How does a small protein grip a surface that mixes charge, grease and bare backbone? This site, on a SnoaL-like domain-containing protein from Sordariales, sets glutamates beside nonpolar side chains on its helices, with strands and a short loop nearby. A binder has to bury the nonpolar parts while leaving the polar groups with partners.

The target sequence is: MVNVIPAAKTAVAAYAYAVTQAGNSSIPYSTTAAAMAELYHANFTSFTLGTITLFPDKAFSRAAVEESLVKYNKSGLGTDFRYETNRIEAVGRESAVVWITWRIVPQQDSGRGGTEKTKCQEEGWRFTDVYGFRVAASGQTGAWEWSNADDEYEKLLENYPAFFSS

The starting design, a 67-residue minibinder, is: RRVRLTPEERAYLERHARRLSRVLARFLRKAIRTGDFRPLKGIEDLLAQSVKYPELGRALKRILARQ

Computed backbone of the complex, before any changes:
């Protein structure tokens, strides 16, 4: 019997490792985006703000992820993503739905005196994205077929509209 | 600075405001009311690349260009 849960756990670990590299200033965002995009299915679908964006191939996915990292950085939220937890639910023999909770830790301001920080910097911005996981034909690896961040992008628009205008 | 919408533009945008997600609809309604679409900057590209609202995205691009 194929067990999708071990494959999904492996995907979460690999993806979390790739995502958290975005907090390392020694690693170009293009490198981080390439690593993240390795987990995206060739026909990946993104759901945000009640709409749908198709990612037709890995090259598009790499570019879109890199653009997203640049946008997080320009917005002032930064890209110091910390993995916190996940939830995996098998929904078929070869498919699972996966929740991953992240927190963005604000970048340290150079030149600031003292240790005073905003509430966002002290607690971080926490968000949970939902992914559709499909195991590969081998039964041992897999990829994200879709992600849903509808609610999280609404929270971004409501609380950090500058994210979109950056 | 502030945009004066034609009646056709206003009707078009109001129709979308009834169908968009809650927060996005709120932002659009405020922009329609005030004539200030700058709070939606960046959203026009997201929508223009989307499956559901590419024409709305393009319309917002044109409106923002007038500001």
């Amino acid at each position: 019997m194929v067990n999708v849960i071990p494959a999904a756990k492996t995907a979460v670990a690999a993806y979390a490792y790739a995502v958290t590299q975005a907090g390392n200033s020694s690693i170009p965002y293009s490198t981080t985006a390439a690593a993240m995009a390795e987990l995206y299915h060739a026909n990946f679908t993104s759901f945000t703000l009640g709409t749908i964006t198709l990612f037709p191939d890995k090259a598009f996915s790499r570019a879109a992820v890199e653009e997203s990292l640049v946008k997080y950085n320009k917005s002032g939220l930064g890209t110091d993503f910390r993995y916190e937890t996940n939830r995996i639910e098998a929904v078929g023999r070869e498919s699972a739905v996966v929740w991953i909770t992240w927190r963005i830790v604000p970048q340290q301001d150079s030149g600031r005196g003292g240790t005073e920080k905003t509430k966002c910097q002290e607690e971080g911005w926490r968000f949970t994205d939902v992914y559709g996981f499909r195991v590969a034909a081998s039964g041992q690896t897999g990829a994200w077929e879709w992600s849903n961040a509808d609610d999280e992008y609404e929270k971004l628009l409501e609380n950090y509209p500058a994210f979109f205008s950056s | 600075r502030r945009v004066r919408l034609t009646p056709e533009e206003r009707a078009y945008l109001e129709r979308h405001a009834r169908r968009l997600s809650r927060v996005l609809a709120r932002f659009l309604r405020k922009a329609i009311r005030t004539g200030d679409f700058r709070p939606l900057k960046g959203i026009e590209d997201l929508l223009a690349q989307s499956v559901k609202y590419p024409e709305l995205g393009r319309a917002l691009k044109r409106i923002l260009a007038r500001q």

All structures here are computed, and each verdict on binding comes from scoring a modelled interface, not from measurement. Each trial edits the baseline, meaning the best design so far, and is compared with it.

Q: What does V51A do in the loop after the binder's third helix?

A: It is predicted to impair binding severely. Valine shares a backbone hydrogen bond with target I52 and rests against target I52 and L54. With alanine, the model cannot place the binder reliably. A lone methyl group probably covers too little of this nonpolar patch.

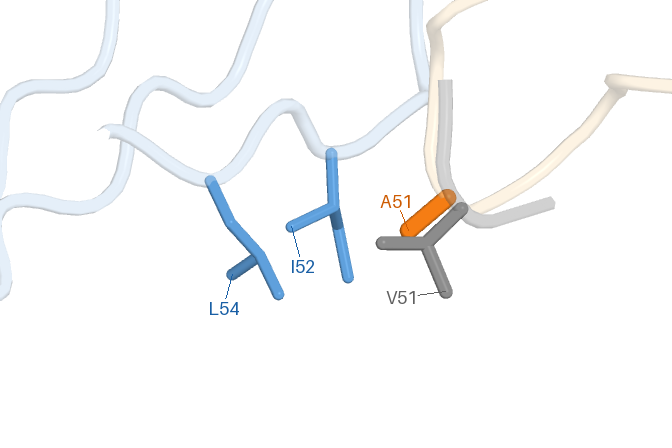
V51A is overlaid on the earlier pose near target I52 and L54, with the old side chain gray, the new one orange and target residues blue. Throughout, dashed lines are the polar contacts of just the one model drawn; some don't hold up in repeat predictions, and the text doesn't count them.

Q: How does V23R, in the binder's second helix, fare?

A: The variant scores far below the baseline. Valine nestles among target E154, L157 and E158, and its backbone hydrogen-bonds to E154. Arginine might seem suited to the glutamates, but no dependable complex emerges, suggesting that this spot needs a compact nonpolar group.

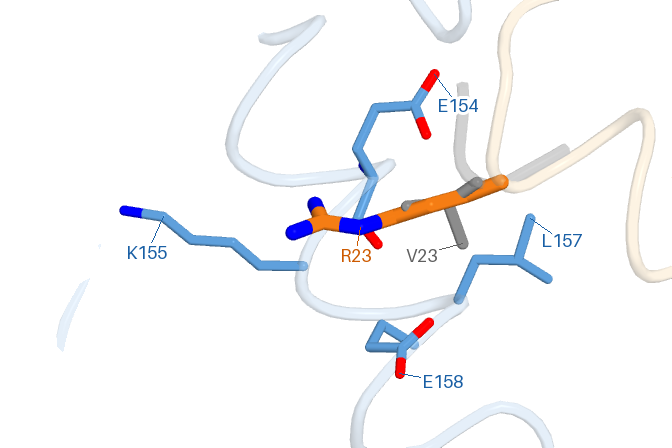
V23R is shown with target E154, K155, L157 and E158.

Q: What follows from S50T, just past the binder's third helix?

A: By the model, the design is much less likely to bind. Serine lies against target T51 and hydrogen-bonds to it. Threonine keeps the hydroxyl, yet the binder's placement becomes uncertain. Its extra methyl may crowd the target strand or strain the binder's loop.

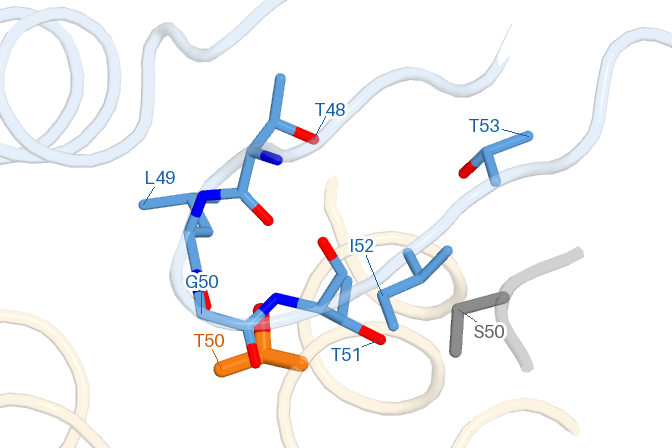
S50T is overlaid on the earlier pose beside target T48 through T53.

Q: What about K52Q, in the same binder loop?

A: This edit is predicted to improve binding and joins the baseline. Lysine hydrogen-bonds to the backbone of target G50 and leans on target T51 and I52. Glutamine does all this and also bonds to the I52 backbone, plausibly because its amide can both donate and accept.

Elsewhere, binder S21 gains a hydrogen bond to the target L49 backbone, while binder S50 loses its bond to target T51 and binder Y53 eases away from that residue.

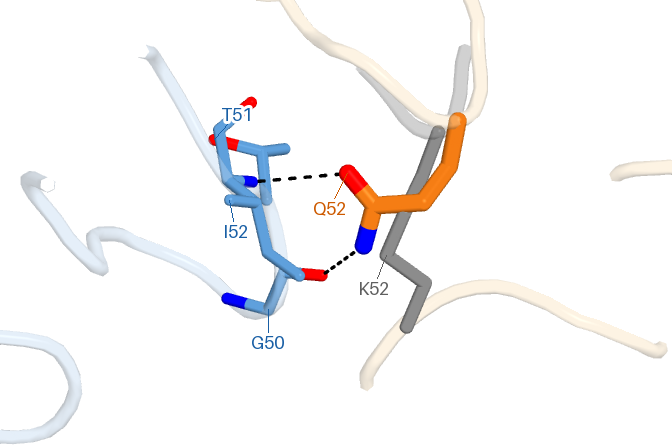
K52Q is shown with target G50, T51 and I52.

Q: How does Q49R, at the end of the binder's third helix, compare?

A: It scores above the baseline and is carried forward alongside K52Q. Glutamine only grazes target I52 and T53, whereas arginine forms a salt bridge with target E67. Its length and positive charge appear to put an underused position to work.

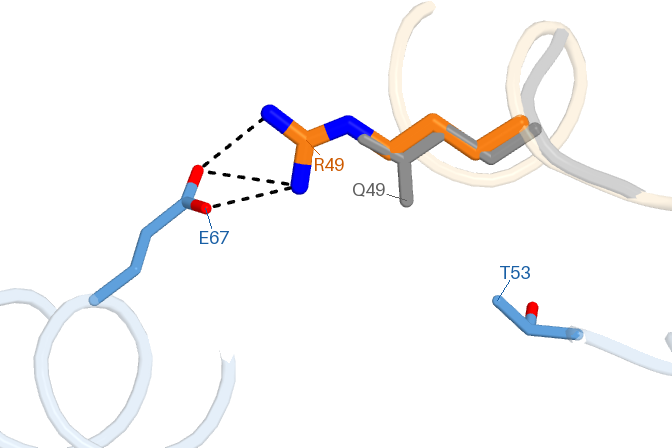
Q49R is shown with target T53 and E67.

Q: What is the effect of R26H in the binder's second helix?

A: Predicted binding suffers badly. Arginine forms a salt bridge with target E158, but histidine, shorter and mostly neutral, finds no lasting partner. Binder S21 and R22 lose their hydrogen bonds to target E154, and binder V23 leaves E158, although binder L46 gains contact with target T48. The bridge seems to steady this whole stretch.

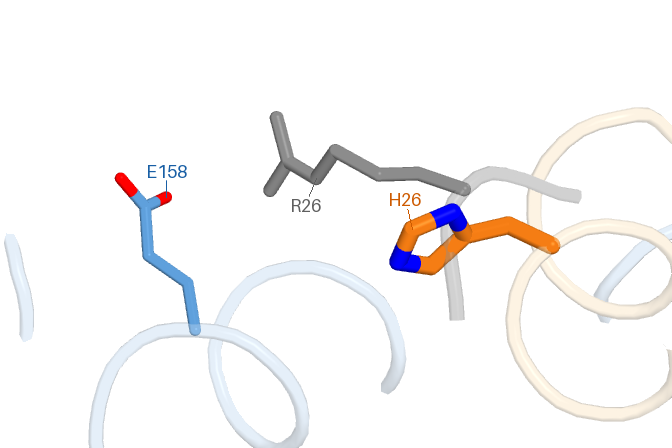
R26H is shown with target E158.

Q: What does V51A do now that the binder carries Q49R/K52Q?

A: It scores below the baseline, though less drastically than before. Alanine keeps the backbone bond and contact with target I52 but cannot reach target L54. Binder R22 also loses its bond to target E154, and binder F27 leaves target P161. The added polar contacts may hold the complex together without replacing valine's bulk.

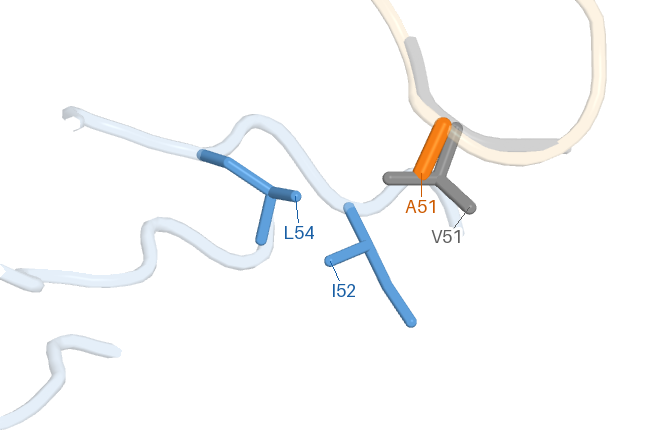
V51A is shown with target I52 and L54.

Q: How does K41E, in the loop before the binder's third helix, turn out?

A: The design is less likely to bind, by the model. Glutamate retains lysine's backbone hydrogen bond and contact with target S165. Farther away, binder S21 and R22 lose their bonds to target E154, and binder L24 parts from target L157. Reversing the charge near an acidic surface may be responsible, but the local contacts do not show why.

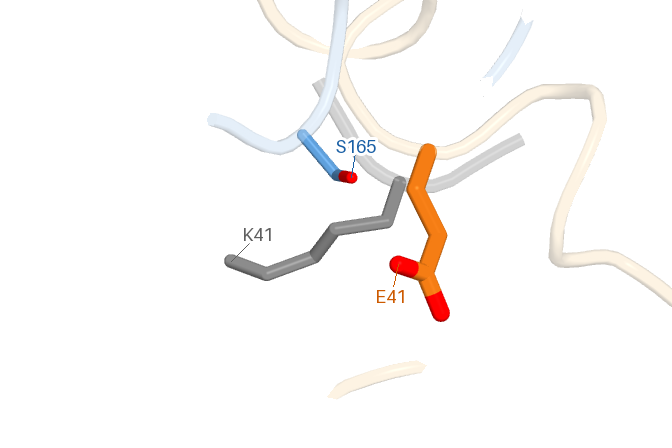
K41E is shown with target S165.

Q: What comes of Y53R, in the loop after the binder's third helix?

A: The variant falls far below the baseline in score. Tyrosine merely brushes target G50 and T51, yet arginine leaves the model without a trustworthy arrangement. Such faint contacts do not explain the result; the ring may support the binder's own loop.

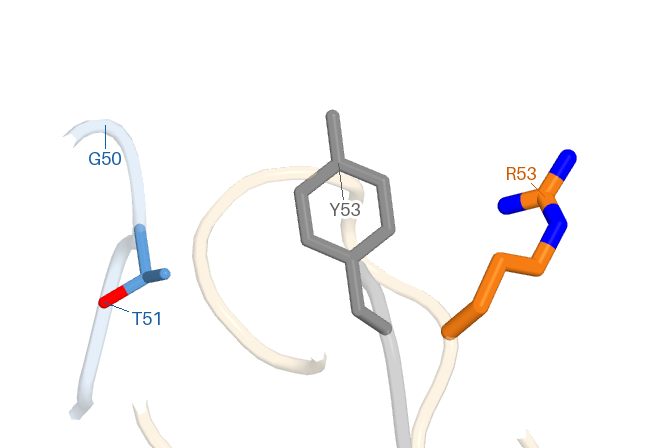
Y53R is overlaid on the earlier pose beside target G50 and T51.

Q: What happens with V51R in that binder loop?

A: It is predicted to impair binding. Arginine keeps the backbone bond and contact with target I52 but misses target L54, and binder R22 loses its bond to target E154. Both a smaller and a longer replacement give up L54, so valine's branched, nonpolar shape probably matters.

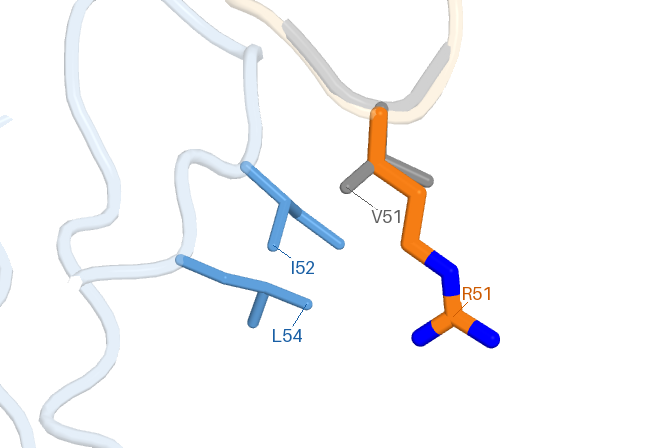
V51R is shown with target I52 and L54.

Q: Where does Q52M, next along the binder, leave the design?

A: It scores below the baseline. Methionine still lies against target T51 and I52, but lacks glutamine's hydrogen bonds to the target G50 and I52 backbone. Binder S50 regains its bond to target T51 and binder Y53 settles back against it, evidently without making up the loss. The polar tip appears to be what counts.

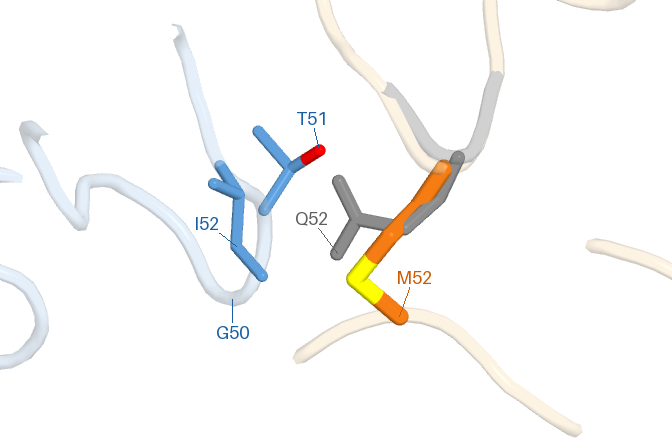
Q52M is shown with target G50, T51 and I52.

Q: What does S21Y do just before the binder's second helix?

A: The model rates it less likely to bind. Serine links target E154 and the target L49 backbone through hydrogen bonds. Tyrosine still bonds to E154 but only presses against target L49 and G50. Binder L46 gains target T48, while binder R22, L24 and F27 lose target E154, L157 and P161, respectively. The ring may wedge the helix away.

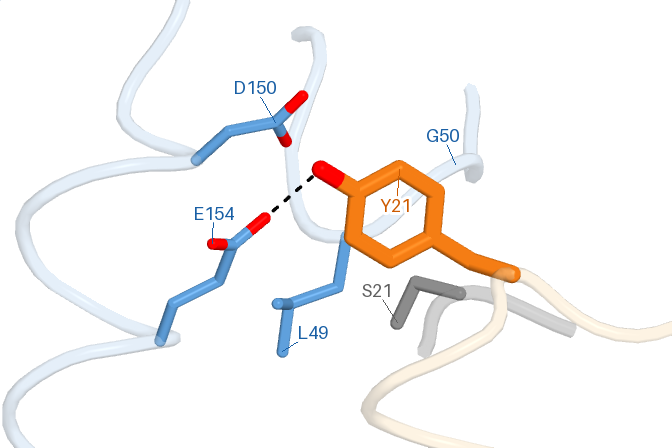
S21Y is shown with target L49, G50, D150 and E154.

Q: How does L47H, in the binder's third helix, perform?

A: Binding is predicted to weaken. Leucine hardly reaches target T51, and histidine makes fuller contact, but binder S21 loses its bond to the target L49 backbone. That may be a poor trade, or a polar ring may suit the binder's own packing less well.

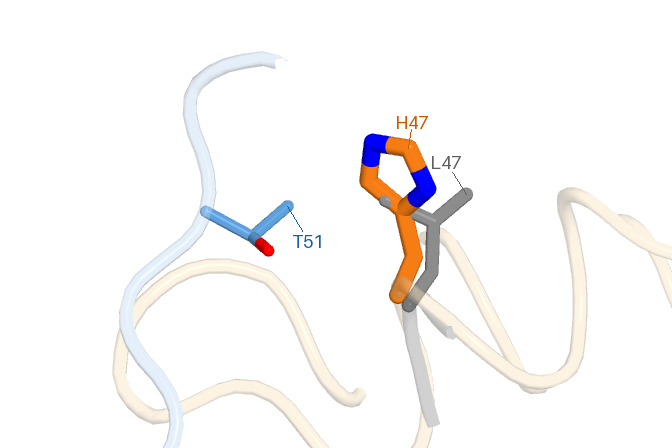
L47H is shown with target T51.

Q: And S21P, ahead of the binder's second helix?

A: This variant scores below the baseline. Proline touches target L49 and G50 but has no hydrogen-bond donor for L49 or E154. Binder R22, V23 and L24 lose target E154, E158 and L157, respectively, though binder L46 and Y53 gain target T48 and T51. Together with tyrosine, this suggests that a small hydroxyl side chain fits best.

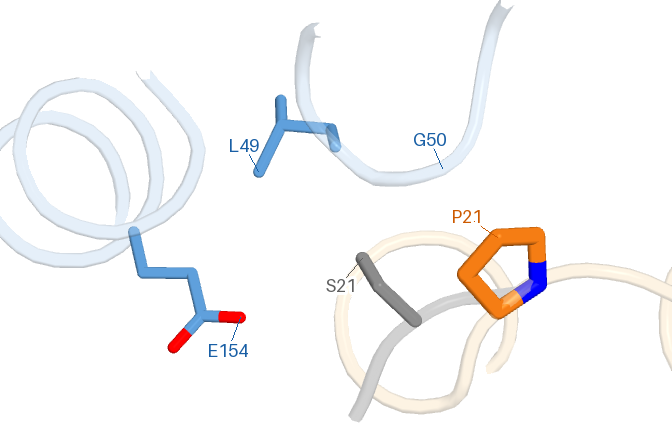
S21P is shown with target L49, G50 and E154.

Q: What results from L46F in the binder's third helix?

A: The edit is predicted to impair binding. Leucine rests on target L49, while phenylalanine also reaches target T48, T51 and Y153, and binder Y53 gains contact with T51. The broader contact leaves the outcome unexplained, though a rigid ring might fit with some strain.

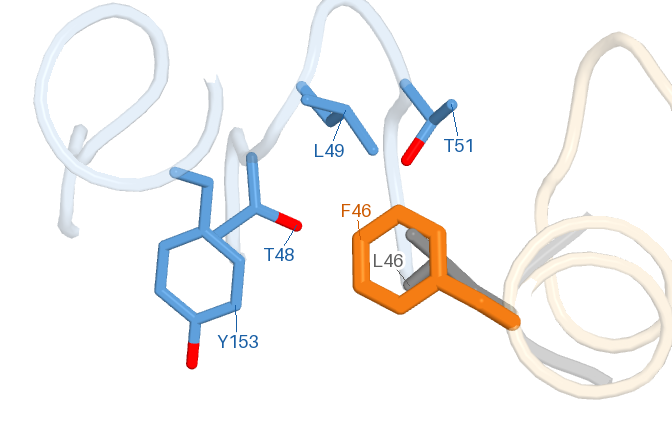
L46F is shown with target T48, L49, T51 and Y153.

Q: How does the binder's second helix take V23H?

A: The design becomes much less likely to bind, by the model. Of valine's neighbors, target E154, L157 and E158, histidine keeps only E154. Binder S21 and R22 lose their bonds to E154, and binder L24 loses L157. As with arginine, a larger polar group seems unable to sit in this space.

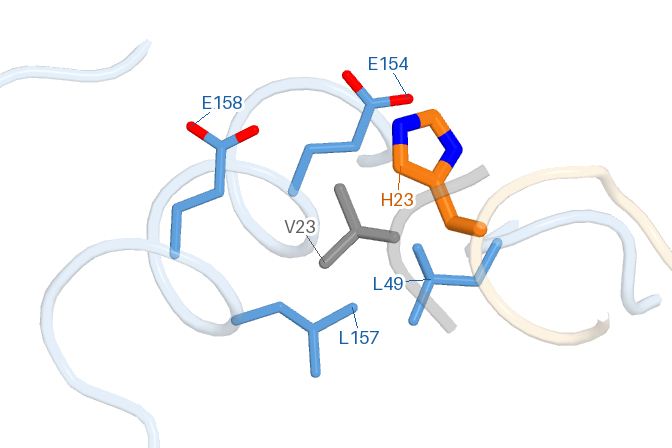
V23H is shown with target L49, E154, L157 and E158.

Q: What does K41T do in the loop before the binder's third helix?

A: It scores far below the baseline. Threonine still touches target S165 but loses the backbone hydrogen bond. As with glutamate, binder S21 and R22 lose target E154 and binder L24 loses target L157; binder L46 gains target T48. Both replacements remove a positive charge, and threonine's branching may additionally distort the loop.

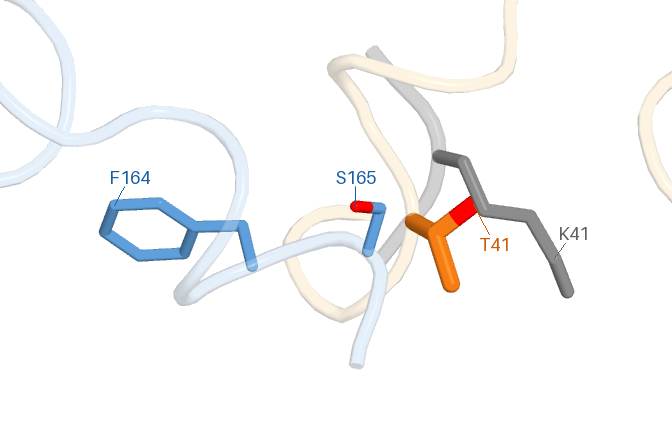
K41T is shown with target F164 and S165.

The best design overall is Q49R/K52Q, which scores above the start and has a confidently predicted interface: RRVRLTPEERAYLERHARRLSRVLARFLRKAIRTGDFRPLKGIEDLLARSVQYPELGRALKRILARQ

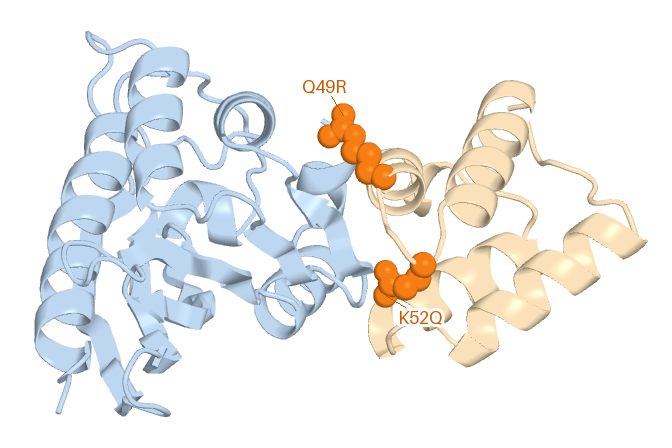
The final complex shows the target in pale blue and the binder in pale orange, with the Q49R/K52Q side chains as orange spheres.

Along the target's strand, the predictions favor a branched nonpolar valine at binder position 51, covering target I52 and L54, and a glutamine at binder 52 that hydrogen-bonds to target backbone. They also favor serine at binder 50 and an arginine at binder 49 that reaches target E67.

On the helical side, they favor serine at binder 21 between target L49 and E154, compact valine at binder 23, arginine at binder 26 for target E158, and lysine at binder 41 beside target S165. Binder L24, F27 and I43 supply nonpolar cover for target L157, P161 and F164, though no trial tests them.

The predictions disfavor extra bulk at binder 21, 23, 46 and 50, loss of positive charge at 26 and 41, and the replacements tried for binder L47, V51, Q52 and Y53. Above all, they favor keeping the hydrogen bonds around target E154 intact, since many lower-scoring edits disturb them, even from a distance.